# Shaping a minibinder against an archaeal HD domain-containing protein

The surface this binder covers, on an HD domain-containing protein from a Thermoplasmata archaeon, is made of neighboring helices and the loops that follow them. Leucine, valine and methionine form a hydrophobic center, with a largely acidic rim around it.

Target sequence: MDPVEDDPRTSLCREVATSNGPMKPSHDLDHVRRVVALARHIARVEGADEVLVACAAYLHDMERGREDAGGEDHAVAGARMARDVLGGSDLFGDREVELVAGAIASHRYRSGPPPSTLEAQCLHDADKLDALGAVGVGRAYMMAGEHGQRLHNRVGGNETARHVGDIDHSRYSPVEEYTVKLRHLPDRMTTEEGRRIARRRAEFMASFFEELEAEVGGSR

Starting minibinder, 88 residues: MMTPAERAEARRIGERIYAQAFFAARERRRRSGSSSDDDDDEELREMIRILESYYRKLREYLYNNPDEEIAKEALKYVERYLRILRRR

The predicted pose of the binder on its target:
């Protein structure tokens, strides 16, 4: 028996997430479920409200695909959608709605105010963790396929695909994504448990990309 | 009477209907290309119209299937959602 999954609040958020339309393979319902599992685990260890963290995790990616049309940041749009969908039920008090929406609004934190609640920190860390480790490697290559990227490119001598902030996907690869972005994500974790998991996943990624270099070069 | 598992199933059916109505209303607004504050009110009204359609369909189903306890319970959830939304 799982009292968090059986909670009516979690049940509503799960049904909303599963009723959201088709998603890209790199950000599908499987991603959402992994983030729910990670965020709940971190919440248990850190002492956060596990039900509200699960709710936020179920709802966190609802607006992602729609952002691609040059619109509003999907985290901000997702927070507004969460307020609207939760407001149609009598399961959440006003404080709980704002806690869930606030966690969603700040889950993509890169600059500006960091996540202000422990629940928001749990969601933030869980979402970033899904970009690391074996899962992270798999997702990076799924995204590479989605964008027409390369398996490998040489990084470090580079007038490269990431020049001046623009990405030329035809020249970019998960090797460059790892080198310039993903290997630094452990430093951005906001919880101790998030950092512990991130270090473990980062060890695997480093090992993977070392092996990839050797294979590309023909020495293994 | 209904078991806890049957009550949970009825709740999930109501939740699914609510979520489907929510996204259907939003999709209709997106296709129209309108995004003003008046359009937010119209989105809410569209959601209510869609839920009212589900409510009527469940009522018709129950008229022909009066012993369907899970459907009776699901209808109560749809009624509750409509009551809440109409106050907004």
């Amino acid at each position: 028996m799982d009292p968090v999954e059986d909670d009516p609040r979690t049940s509503l958020c799960r049904e909303v997430a599963t009723s959201n339309g088709p998603m890209k393979p790199s950000h599908d319902l499987d991603h959402v479920r992994r983030v729910v599992a990670l965020a709940r685990h971190i919440a248990r260890v850190e002492g956060a409200d596990e039900v509200l963290v699960a709710c936020a995790a179920y709802l966190h990616d609802m607006e992602r695909g729609r952002e691609d049309a040059g619109g509003e940041d999907h985290a901000v749009a997702g927070a507004r959608m969460a307020r609207d969908v939760l407001g149609g039920s009598d399961l959440f008090g006003d404080r709980e709605v704002e806690l869930v929406a606030g966690a969603i609004a700040s889950h993509r934190y890169r600059s500006g105010p960091p996540p202000s609640t422990l629940e928001a920190q749990c969601l933030h860390d869980a979402d970033k963790l899904d970009a690391l480790g074996a899962v992270g490697v798999g997702r990076a290559y799924m995204m590479a396929g989605e964008h027409g990227q390369r398996l490998h490119n040489r990084v470090g001598g580079n007038e490269t695909a990431r020049h001046v902030g623009d990405i030329d996907h035809s020249r970019y690869s998960p090797v460059e994504e790892y080198t310039v972005k993903l290997r630094h994500l452990p430093d951005r974790m906001t919880t101790e448990e998030g950092r512990r998991i991130a270090r473990r996943r980062a060890e695997f990624m480093a090992s993977f990309f070392e092996e990839l270099e050797a294979e590309v070069g023909g020495s293994r | 009477m209904m078991t806890p598992a049957e009550r949970a199933e009825a709740r999930r059916i109501g939740e699914r209907i609510y979520a489907q109505a929510f996204f259907a209303a939003r999709e209709r607004r997106r296709r129209s290309g309108s995004s003003s504050d008046d359009d937010d009110d119209e989105e809410l009204r569209e959601m209510i119209r869609i839920l009212e359609s589900y409510y009527r369909k469940l009522r018709e189903y129950l008229y022909n299937n009066p012993d369907e306890e899970i459907a009776k319970e699901a209808l109560k959830y749809v009624e509750r959602y409509l009551r809440i939304l109409r106050r907004r």

The binder's first helix makes most of the interface. Its Y18, A19, F22 and F23 cover the patch around target V16, M81 and V85, while its R16 pairs with target E15 and its R26 and R30 with target E63. From the third helix, binder Y81 and I84 meet the turn at target G88, S89 and D90.

All structures and binding outcomes here are computer predictions, not measurements. Each design carries swaps made on the best binder so far, called the parent.

## 1. R12A/R30I

Binder R12 only grazes target S11 and E15, while binder R30 forms a salt bridge with target E63 and lies against the like-charged target R66. The predicted effect is strongly negative. No reliable bound arrangement emerges, and the starting design remains the parent. Taking positive charge away from an acidic rim is a plausible cause, though either swap could be responsible.

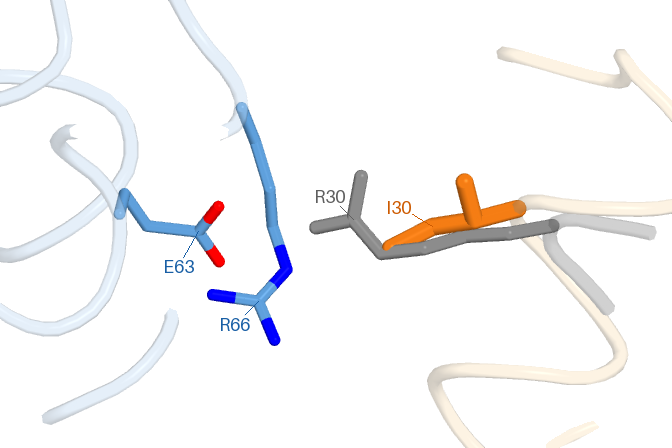
R30I laid onto the parent's pose near target E63 and R66, with the old side chain gray, the new one orange and target residues blue. The close-ups each come from a single predicted structure, whose polar contacts are dashed; only those that persist from model to model count as bonds in the text.

## 2. I84M/L85V

On the binder's third helix, I84 rests on target G88, S89 and D90, and its neighbor L85 just reaches target G88. The predicted effect is neutral, so the parent stays. Binder M84 still meets target S89 and D90, binder V85 remains marginal, and binder R88 gains contact with target G87. This edge seems to tolerate modest changes in hydrophobic shape.

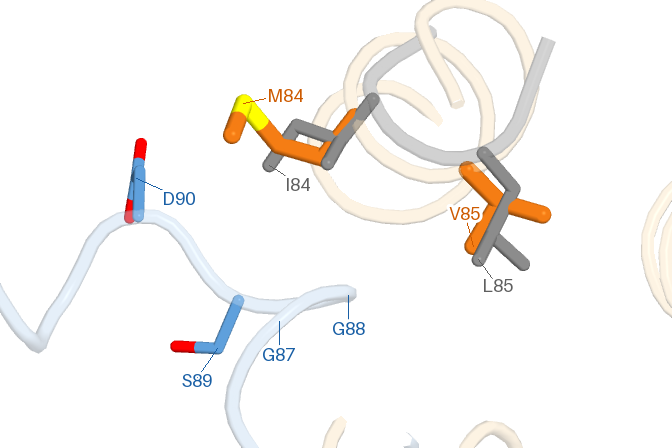
I84M/L85V beside target G87, G88, S89 and D90.

## 3. E15S/D40E

Binder E15 hydrogen-bonds to target S11 and lies against target L12 and E15. Binder D40, in the second helix, has no lasting contact with the target. Here the predicted effect is positive, and both swaps carry forward.

Binder S15 gives up the hydrogen bond but still touches target L12 and E15, while binder E40 stays out of the interface. Binder R12 now settles against target E15, and binder I84 leaves target G88. Relief of repulsion between two glutamates is a likely explanation, although E15S is not tested alone.

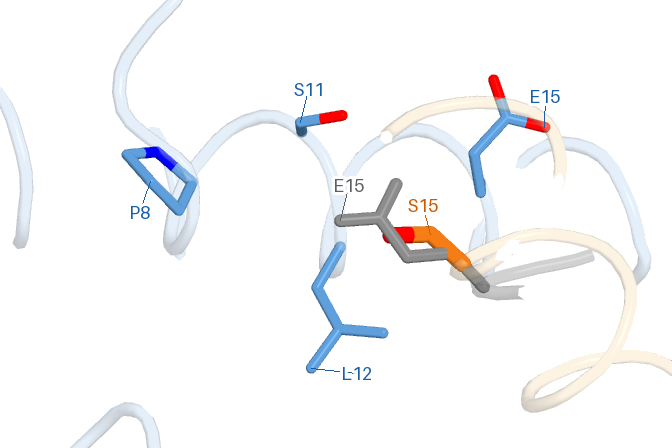
E15S with target P8, S11, L12 and E15.

## 4. F22K

Binder F22 lies in the middle of the interface, against target M81, D84 and V85. Lysine has a large negative predicted effect and is not kept. The binder can no longer be placed with confidence. Although lysine could in principle pair with the aspartate, it probably makes a poor cover for the methionine and valine, where burying a charge would be costly.

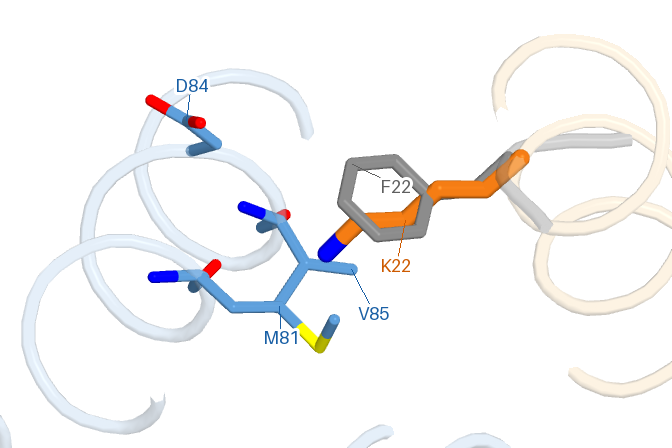
F22K superimposed on the parent's pose, with target M81, D84 and V85.

## 5. M1G/A8N

Neither M1, at the binder's tip, nor A8, early in its first helix, touches the target consistently. The predicted effect is positive, making this the new parent. Binder N8 brushes target D6 and binder I84 regains target G88. Meanwhile binder R26 loses a salt bridge to target D84, and binder R30 stops pressing on target R66. These contacts do not readily explain the gain.

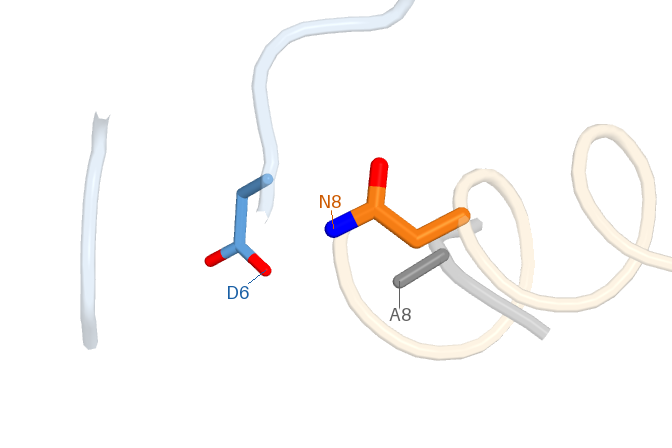
A8N near target D6.

## 6. R11Y/I70V

Binder R11 leans on target P8, whereas binder I70, in the third helix, sits outside the interface. The pair is negative in its predicted effect and is dropped. Binder Y11 meets the same proline and binder V70 finds no partner, so the cause is unclear. Lost positive charge or looser packing within the binder could each contribute.

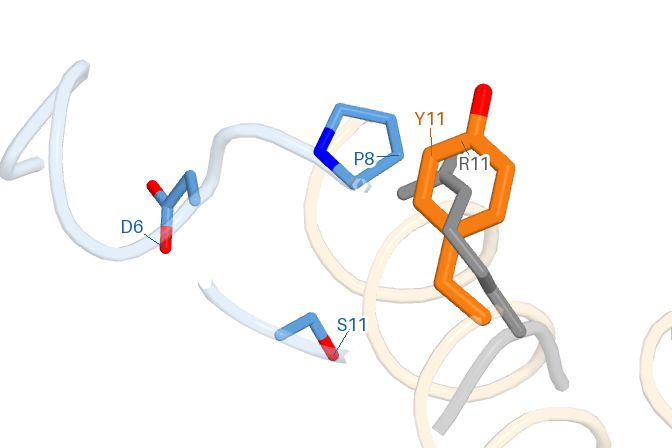
R11Y alongside target D6, P8 and S11.

## 7. N8H/R26V

Binder N8 is in glancing contact with target D6. Binder R26 forms a salt bridge with target E63 and rests on target M81. The predicted effect is sharply negative, and the parent stands. With no dependable complex to inspect, R26V is the likelier suspect, since valine has neither the reach nor the charge to pair with the glutamate. N8H may share the blame.

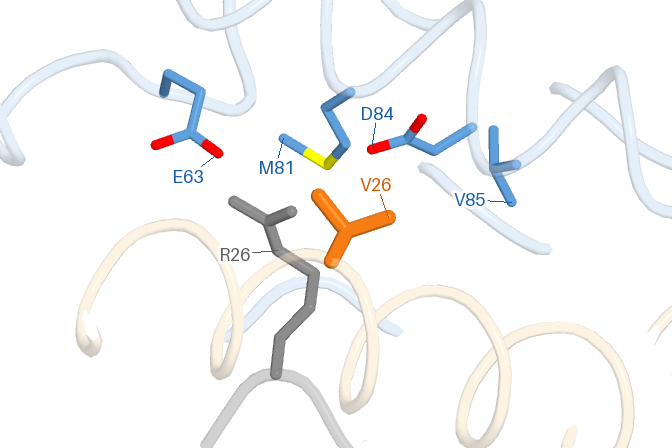
R26V laid onto the parent's pose, with target E63, M81, D84 and V85.

## 8. F23V/R88M

Binder F23 spans target V16, S19, N20 and M81, and the binder's terminal R88 touches target G87. A strongly negative predicted effect rules this pair out. Binder V23 reaches only target S19, and binder M88 skims target G88. Binder Y18 gains a backbone hydrogen bond with target S89, but binder R12 and S15 come away from target E15. Valine is probably too small for the space the ring filled, though its cost cannot be separated from that of R88M.

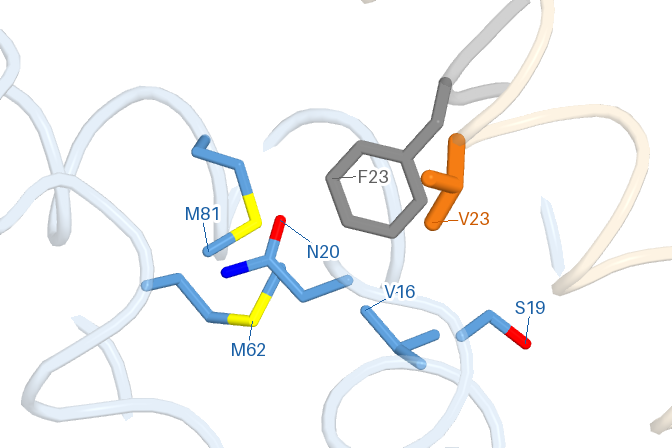
F23V among target V16, S19, N20, M62 and M81.

## 9. R80V/I84E

Binder R80 forms a salt bridge with target D90, and binder I84 covers target G88 through D90. The predicted effect is heavily negative, and neither swap survives. No convincing pose is found. Together the swaps remove the aspartate's positive partner and put another acid near it, which could turn local attraction into repulsion.

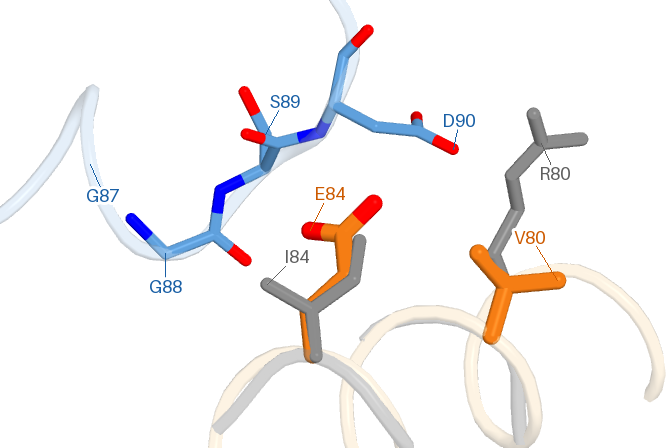
R80V/I84E overlaid on the parent's pose at target G87, G88, S89 and D90.

## 10. R80K

This swap changes only binder R80, the partner of target D90, and preserves its charge. The predicted effect is strongly negative, so arginine stays. Binder K80 hardly reaches the aspartate, and the salt bridge is gone. Charge alone appears insufficient: arginine is longer, and its flat guanidinium group can offer a carboxylate paired hydrogen bonds.

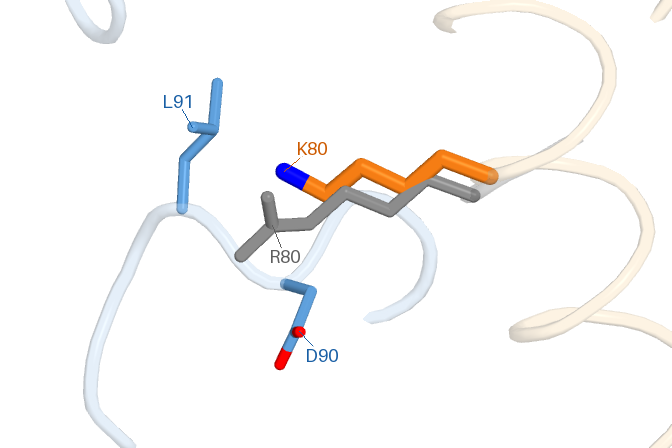
R80K next to target D90 and L91.

## 11. S15A

Binder S15 sits against target L12 and E15, and alanine removes just its hydroxyl. The predicted effect is large and positive, and this design becomes the parent.

Binder A15 rests on target L12, and the pose shifts. Binder N8 takes over target P8 from binder R11, which now lies on target L91 and hydrogen-bonds to the backbone of target S89. Binder Y18 gives up contact with target L12 and its hydrogen bond to the backbone of target V85. Alanine favors helices and puts no polar group against the leucine, which may let the helix seat better. That reading also fits the earlier step from glutamate to serine.

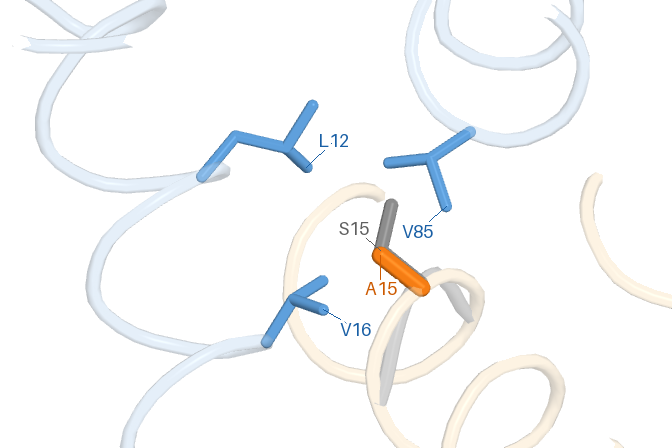
S15A with the old binder laid onto the new pose, near target L12, V16 and V85.

## 12. R11I/F22L

In this parent, binder R11 holds the backbone of target S89 and touches target L91, while binder F22 lies against target E63 and M81. The swaps have a strongly negative predicted effect and are discarded. The pose moves, with binder I11 keeping the leucine contact but unable to make the hydrogen bond. Binder L22 scarcely meets target M81, and binder Y18 loses it too. Both the missing hydrogen bond and the thinner cover over the methionine may matter.

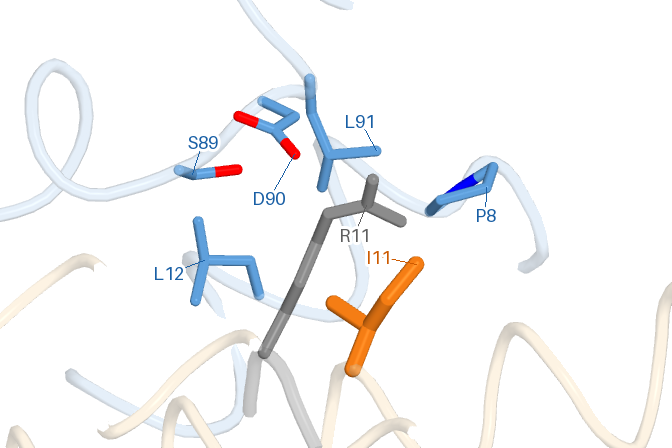
R11I with target P8, L12, S89, D90 and L91.

## 13. E40F/Y81F

Binder E40 has no steady partner on the target. Binder Y81 lies on target D84, V85 and G88 and hydrogen-bonds to that valine's backbone. The predicted effect is negative by a wide margin, leaving the parent in place. The model offers no trustworthy pose. Loss of the tyrosine hydroxyl is a natural explanation, but a new aromatic ring in the second helix could also disturb the binder itself.

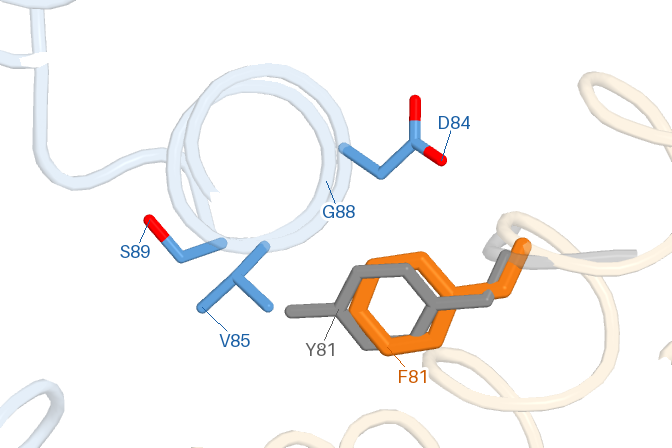
Y81F laid onto the parent's pose, with target D84, V85, G88 and S89.

## 14. F23D

Binder F23 now contacts target N20 and M62. With aspartate, the predicted effect is severely negative, and phenylalanine is retained. The binder has no well-defined placement. A short, charged side chain is probably a poor match for the methionine, and together with the valine design this suggests a need for hydrophobic bulk.

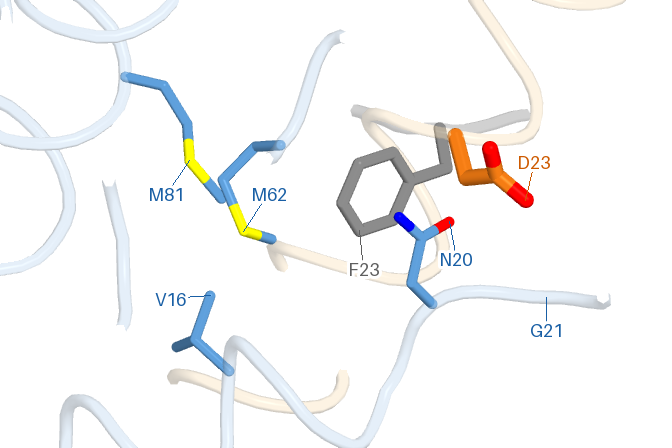
F23D superimposed on the parent's pose among target V16, N20, G21, M62 and M81.

## 15. R12Y/R88W

Binder R12 hydrogen-bonds to target S11 and lies along target L12 and E15. Binder R88 forms a salt bridge with target D84 while touching the like-charged target R80. The predicted effect of the two aromatics is strongly negative, and neither is kept. No secure pose remains. The rings probably cannot reproduce the arginines' polar contacts, though which loss matters more is unresolved.

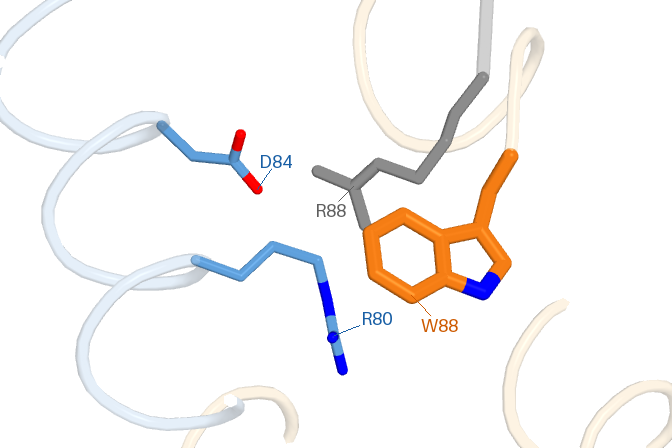
R88W overlaid on the parent's pose beside target R80 and D84.

## 16. R11E/Y81L

Binder R11 and Y81 both hydrogen-bond to the target's backbone, at S89 and V85 respectively. Replacing them has a large negative predicted effect, so the parent holds. The binder shifts, putting its E11 on target P8 and its L81 on target S89. Binder N8 gains a hydrogen bond to target D6, while binder R12 loses its bond to target S11. Losing both backbone anchors probably contributes, as may adding an acid near an acidic surface.

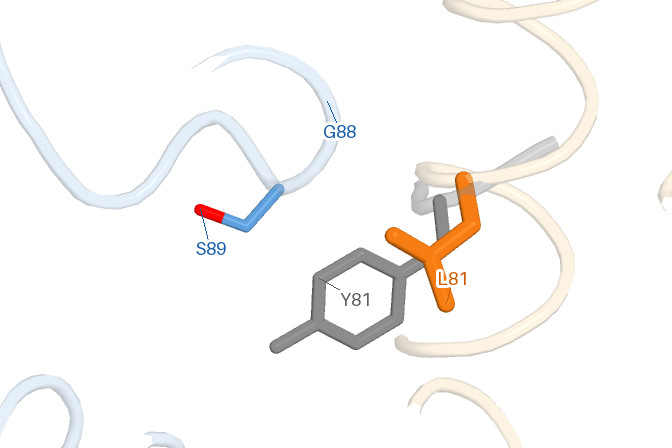
Y81L with the old binder laid onto the new pose, near target G88 and S89.

## What this target wants from a binder

The best is design 11, which carries M1G/A8N/E15A/D40E relative to the start. Its predicted binding is far better, and its interface is modelled with confidence.

Final sequence: GMTPAERNEARRIGARIYAQAFFAARERRRRSGSSSDDDEDEELREMIRILESYYRKLREYLYNNPDEEIAKEALKYVERYLRILRRR

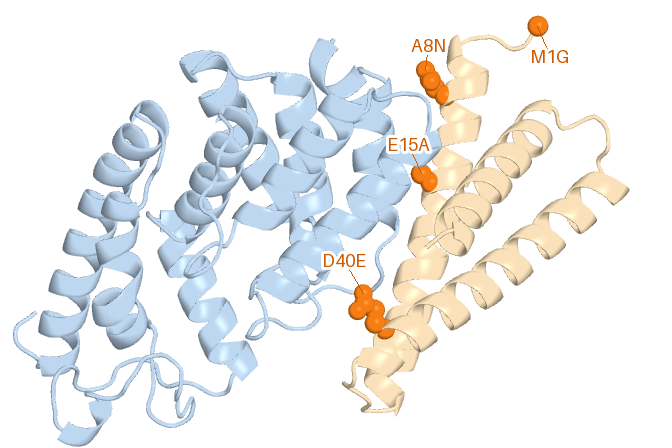
The whole final complex, with the target pale blue, the binder pale orange and side chains that differ from the start as orange spheres.

At the center, the predictions favor a small nonpolar residue at binder position 15, against target L12, and large aromatic ones at binder positions 22 and 23, over target M81 and M62. Binder Y18 and A19 complete this face but were never varied.

Around the rim, they favor long, positively charged side chains. The clearest case is binder R80 opposite target D90, where even lysine falls short. Paired swaps point less firmly to binder R26 at target E63, binder R12 at target S11 and binder R88 at target D84. With the same caveat, they favor binder R11 and Y81 as hydrogen-bond donors to the target's backbone. Binder position 84 seems to accept methionine as well as isoleucine, at least in the starting pose.

The predictions argue against charging or shrinking the central phenylalanines, placing a polar group at binder position 15, and trading the rim's arginines for hydrophobic or acidic side chains.